# Fitting a nanobody to an archaeal UPF0201 protein

How can a binder cover exposed hydrocarbon and aromatic groups without stranding the polar groups beside them? That is the problem posed by this largely helical site on the archaeal UPF0201 protein AOA66_0371, where isoleucine, tyrosine and tryptophan lie among acidic residues.

Target sequence: MDEVDVHVEVEVNPTEDPEKVRKAVENIFGSVEFEVKTHGRGSLLIAKSKGIDGLTKLYNLLRRERIRDAARGVLFDGLEEKSTVFYLNKQVAYAGRISFSKPVAESPLGPIKVQIRCDNPRELIEWLAPKTT

Starting nanobody: QVQLQESGGGLVQAGGSLRLSCAASGRIDDIELFGWFRQAPGKEREFVAAIIWSISITNYADSVKGRFTISRDNAKNTVYLQMNSLKPEDTAVYYCAATTDPDTRSDWDYWGQGTQVTVSS

Structure prediction before any mutation:
């Protein structure tokens, strides 16, 4: 039986408040444990969670904001054999909302990178972001 | 309203296997999770396993990982718990449950009446 793993990475630039960056991640993925690594002139925050409960907030946010069709496209574009990878706008996440970003963010602050691993990522995408039409 | 009916409990020797079934009826269209809980005498009810009804993603309590398997049959509206390598500490009343929220830690909306599992040494 399939369990899911959520892996989140986000840069904390020298000019940013690390607590605000943590909050941006928590707004989307809930209470998670963070690991901090030095990275260049700043830091890299890494968060991981396991199981259904790591997806609860994301699942609900996609419905509340009525963005499942847009998310579906992004999640399928990031599809790999055992995962899907996508990127979120850090500032929008701090406001408690979802805006998908490119891997190389247009913002100088960089994106939140998310990887969701499971045995059947196509089924996962169908559950998170079913067609609404 | 959703009704849940457990079956398959009984007495089994340590190291043995048992399969529980939970038949669901009523308005199950809104159910996101089905799961199993258990309660031993004098203890609080504890989570055992959950499955997302529409897909095969599952969650297990650490104490049962590798020994128990939750599964579903959508055609029969039935959820199963296959219990292998049973230990005396698995002795409990096992409850089927269902909920509309994809969060295993929330209050679950619907409960069965329970089925007794007794593992003798």

None of these binders has been made or assayed; all structures and outcomes are computed. Numbering is sequential along each chain, not by an antibody scheme. Substitutions are always in the binder, and both chains happen to have an I52.

## S56G + P102L

Q: CDR2 loses a serine and CDR3 trades proline for leucine. How does the candidate compare with the start?

A: It ranks better and becomes the running best. Binder L102 keeps proline's backbone hydrogen bond to target T56 and its packing on Y59 and W127, and adds packing on target I52 and T56. Binder position 56 only grazes the target either way. Broader nonpolar coverage may outweigh the hydrogen bonds lost by binder E32 and T58, though neither substitution is isolated.

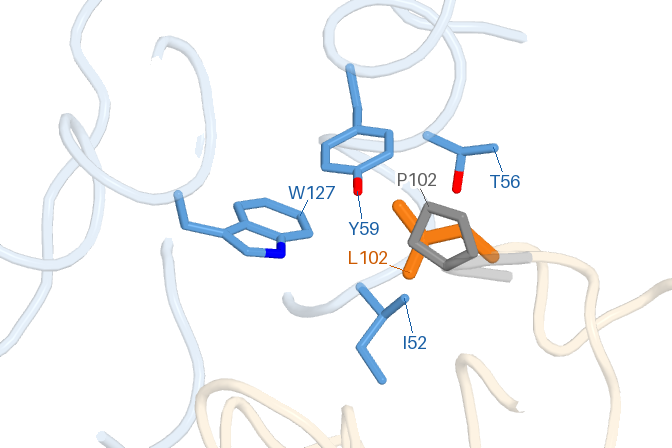
P102L beside target I52, T56, Y59 and W127, with the old side chain gray, the new one orange and target residues blue. These views use one predicted model apiece and draw its polar contacts as dashes; some don't hold up in repeat predictions, and the text doesn't count them.

## T104I

Q: What follows when a CDR3 threonine gives up its hydroxyl?

A: The modelled interaction gets stronger, and T104I is carried forward. Threonine hydrogen-bonded to target D53 and packed on both D53 and I52; isoleucine contacts only target I52. A fully nonpolar partner probably suits that residue, and binder D103 also moves away from the like charge of target D53.

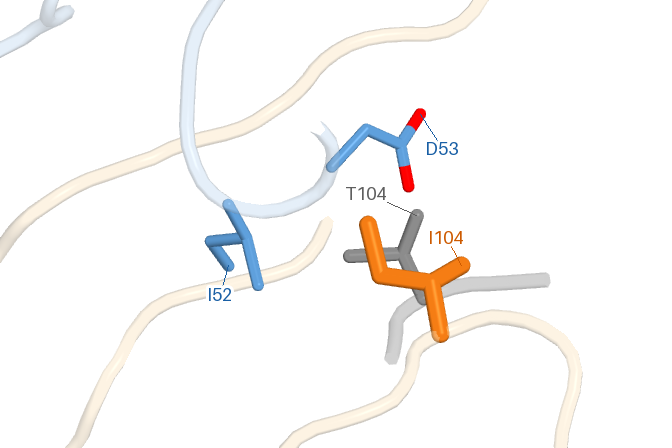
T104I with target I52 and D53.

## I57V

Q: Does one carbon fewer in CDR2 matter?

A: The substitution is predicted to be tolerated, ranking about level, so the running best stands. Valine keeps the backbone hydrogen bond to target M1 and the packing on M1, V4 and G51. It loses target I52, but binder L102 picks up that contact, perhaps compensating.

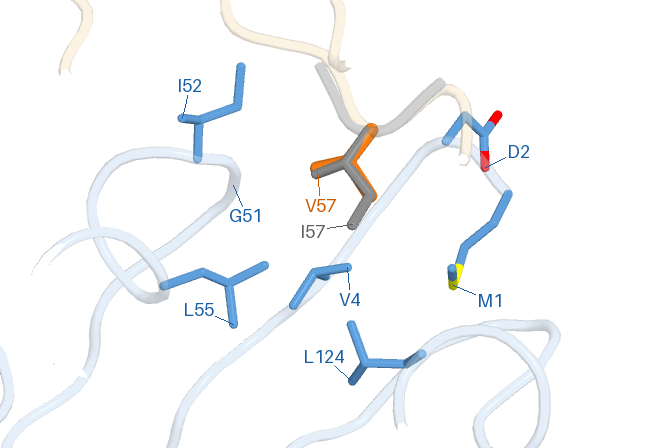
I57V among target residues including M1, V4, G51 and I52.

## A50W

Q: What does tryptophan do in place of this CDR2 alanine?

A: It is predicted to be severely damaging and is dropped. Alanine just brushes target I52, whereas the tryptophan candidate cannot be placed reliably on the target. There may be too little room for an indole ring.

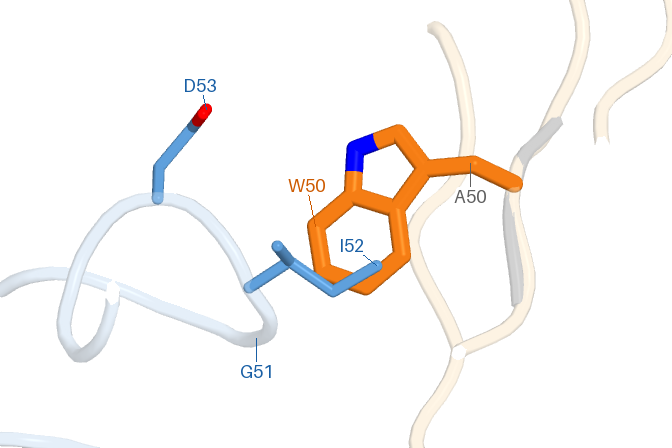
A50W laid onto the earlier pose, near target G51, I52 and D53.

## S54K + I57V

Q: How does the same valine fare alongside a CDR2 lysine?

A: Predicted affinity increases, and both substitutions join the running best. Binder S54 hardly reached target W127, but K54 packs on it, plausibly using its long hydrocarbon stem. Binder V57 retains isoleucine's contacts, and binder E32 gains packing on target Y59. Since I57V alone was neutral, lysine is the likely source of the gain.

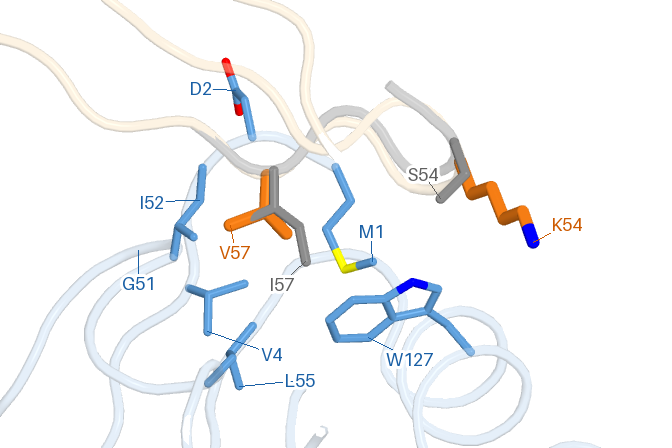
S54K and I57V with target residues including M1, V4, I52 and W127.

## I52F + N59Y

Q: What is the effect of two aromatic rings in CDR2?

A: The candidate ranks far worse, lacks a dependable pose and is discarded. In the running best, binder I52 packs on target I52 and W127, while binder N59 packs on target G51 and I52 and hydrogen-bonds to D53 and the I52 backbone. Either ring could crowd this region, and tyrosine may also break those bonds.

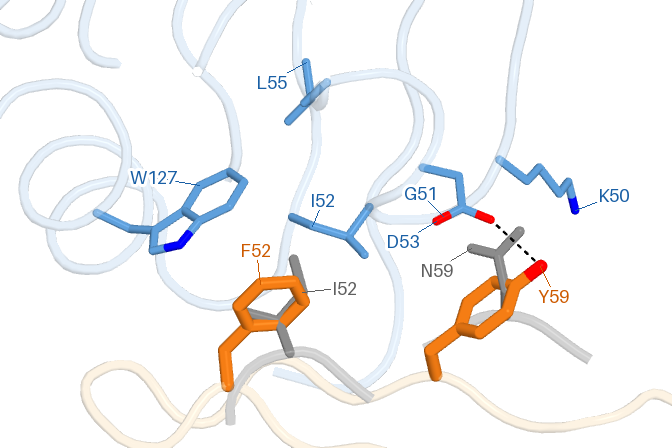
I52F and N59Y near target G51, I52, D53 and W127.

## I52L + R105P

Q: What happens with an isoleucine isomer in CDR2 and proline in CDR3?

A: The modelled interaction gets much weaker, and neither is kept. Binder L52 still packs on target I52 and W127, but P105 loses arginine's salt bridge to target D53. Binder L102's hydrogen bond to target T56 and I104's packing on target I52 also vanish. This suggests that proline disturbs CDR3, although leucine may share the blame.

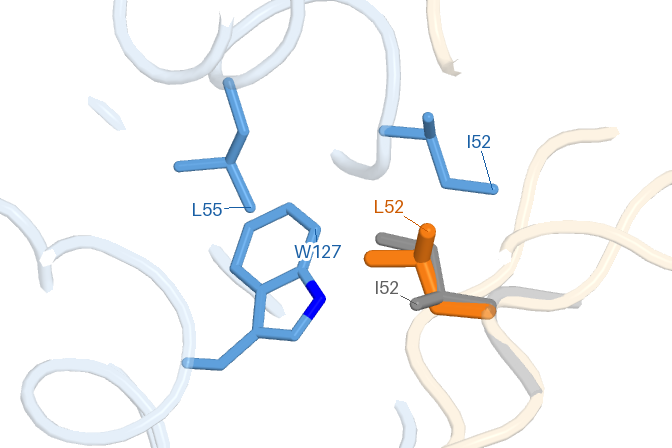
I52L with target I52, L55 and W127.

## I55T + L102S

Q: How does the interface respond to two small hydroxyl-bearing residues?

A: Predicted affinity decreases sharply, with no trustworthy pose, so the running best remains. Binder I55 had covered target M1, E123 and W127, and binder L102 had covered target Y59 and W127. Shorter, polar side chains probably leave this aromatic patch poorly buried, though their separate effects are unknown.

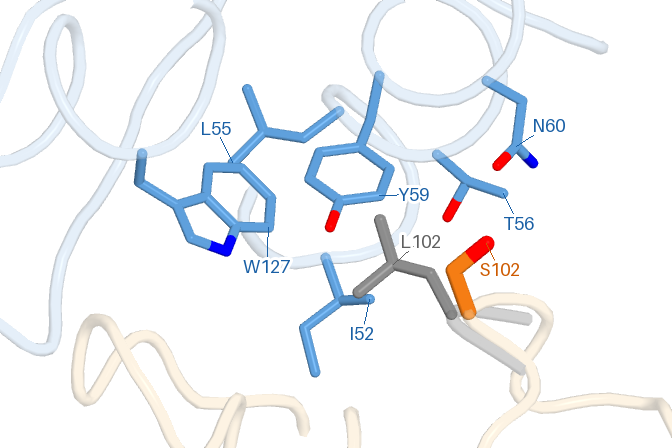
L102S laid onto the earlier pose, with target residues including T56, Y59 and W127.

## L33Y + D103Q

Q: What comes of tyrosine in CDR1 and glutamine in CDR3?

A: The pair ranks far worse and is set aside. Binder L33 had packed on target I52, and binder D103 on target T56. The candidate has no reliable pose, so crowding by tyrosine or a reshaped CDR3 can only be conjectured.

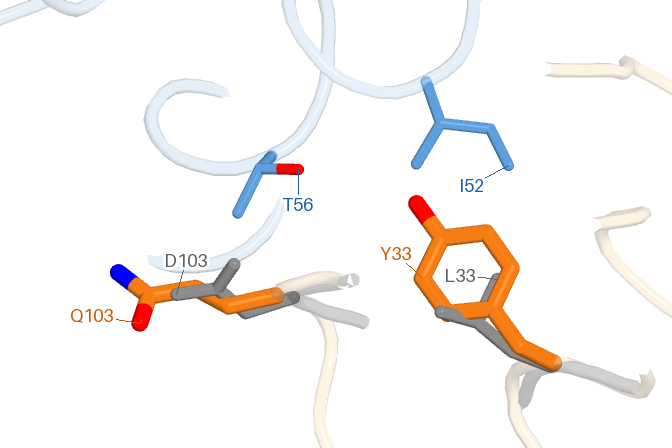
L33Y and D103Q laid onto the earlier pose, beside target I52 and T56.

## G56Y + T58H

Q: What do these two rings do near the target's N-terminus?

A: They are predicted to be highly damaging together and are rejected. Binder Y56 packs on target M1, which glycine only skimmed, and H58 keeps threonine's hydrogen bond to the target D2 backbone. However, binder I55 and V57 lose their packing on M1, and V57 loses its backbone bond to it. Tyrosine may gain its contact by displacing its neighbors.

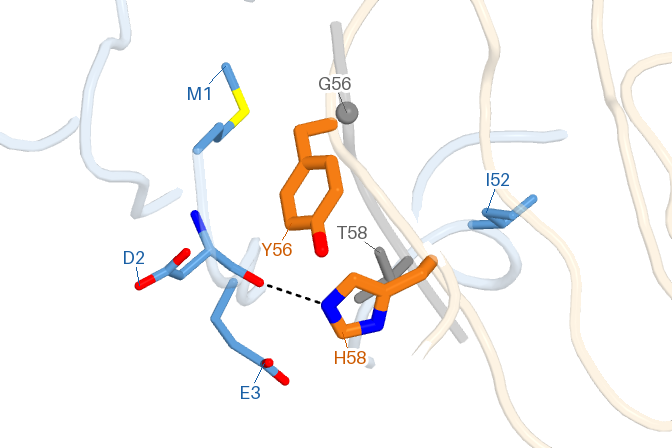
G56Y and T58H with target M1, D2, E3 and I52.

## L33M + N59M

Q: What changes with flexible methionines in CDR1 and CDR2?

A: The ranking becomes far worse and the pose uncertain, so neither is retained. Both original residues packed on target I52. Methionine cannot reproduce the side-chain hydrogen bonding of binder N59, a plausible cause, but L33M may contribute too.

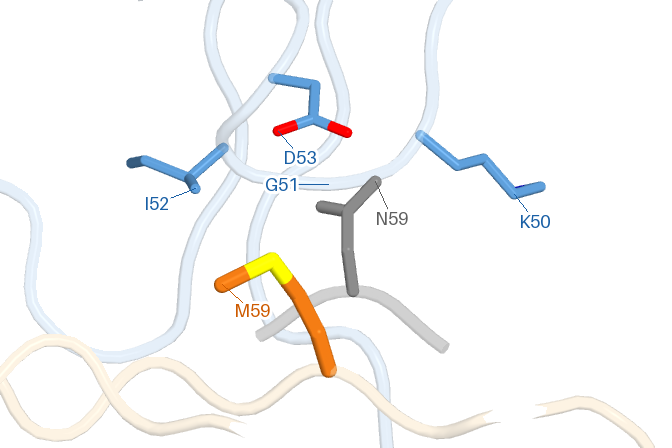
N59M near target K50, G51, I52 and D53.

## D101E + L102M

Q: How do a longer acid and a methionine perform in CDR3?

A: They are predicted to be advantageous and form the new running best. Binder M102 keeps leucine's packing on target Y59 and W127 and adds I52, L55 and T56, while its backbone hydrogen bond shifts from target T56 to N60. The unbranched chain seems to fit further along this surface. Binder position 101 makes no lasting target contact with either acid, but an indirect contribution remains possible.

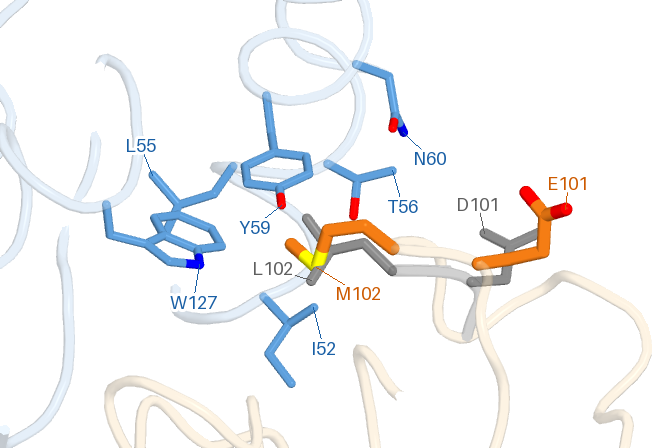
D101E and L102M with target I52, L55, T56, Y59, N60 and W127.

## I104K

Q: What does a positive charge do at binder position 104?

A: The modelled interaction gets weaker, so isoleucine stays. Lysine gives up the packing on target I52 and finds no steady partner. Binder M102 also loses its contacts with target I52, L55 and N60. As with T104I, the position appears to favor a nonpolar side chain.

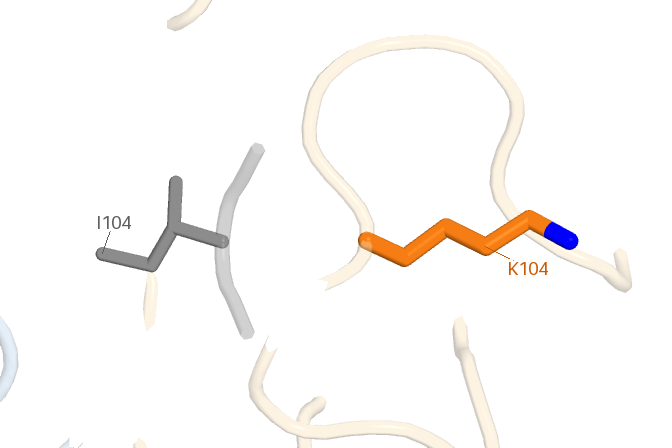
I104K with the old binder laid onto the new pose, and no target residue close enough to draw.

## G56F + D103N

Q: What results from phenylalanine in CDR2 and a neutral amide in CDR3?

A: Predicted affinity decreases steeply, and the running best is unchanged. Binder N103 packs on target T56 as aspartate did. Binder F56 gains packing on target D2, but binder K54 loses target W127, and I55 and V57 lose target M1. The resemblance to G56Y suggests that bulk here unsettles CDR2, though neither ring is tried alone.

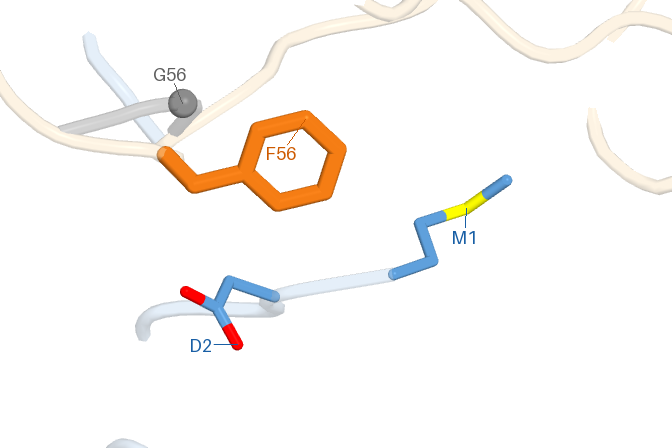
G56F with target M1 and D2.

## I52D + R105S

Q: What follows from aspartate in CDR2 and serine in CDR3?

A: This candidate ranks far worse, has no credible pose and is not adopted. Aspartate would put a charge where binder I52 packed on target I52 and W127, while serine cannot form arginine's salt bridge with target D53. Either could explain the decline.

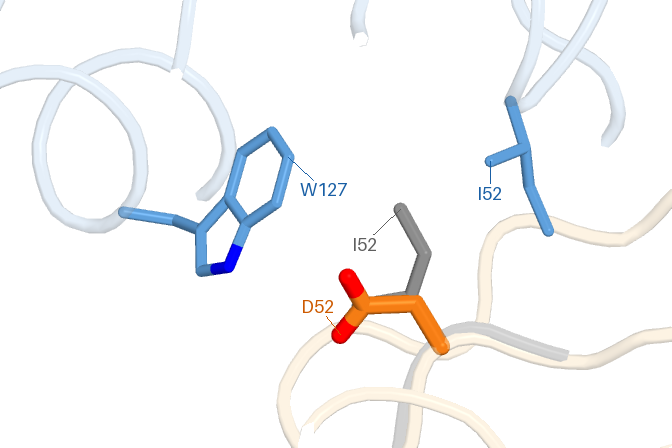
I52D laid onto the earlier pose, against target I52 and W127.

## The best design and what the target favors

The overall best carries S54K + S56G + I57V + D101E + L102M + T104I, with position 102 having passed from proline through leucine. It ranks far better than the start, and its interface is predicted with confidence.

Final nanobody: QVQLQESGGGLVQAGGSLRLSCAASGRIDDIELFGWFRQAPGKEREFVAAIIWKIGVTNYADSVKGRFTISRDNAKNTVYLQMNSLKPEDTAVYYCAATTEMDIRSDWDYWGQGTQVTVSS

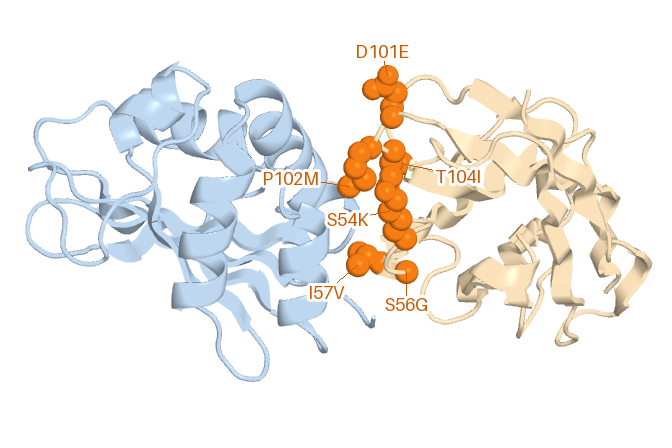
The whole final complex, with the target pale blue, the binder pale orange and side chains that differ from the start as orange spheres.

The predictions favor aliphatic coverage of target I52, Y59 and W127. Binder L33, I52, I55, M102 and I104 supply it, with a long, flexible side chain at 102 and K54 adding contact with target W127. Isoleucine or valine at binder 57 covers the target's N-terminus. Polar complements come from binder N59 and R105 at target D53, and binder E32 at target Y59.

The predictions disfavor tryptophan at binder 50 and lysine at 104. On less direct evidence from paired substitutions, they also argue against rings at 56, small polar residues at 52, 55 or 102, and replacing L33, N59 or R105.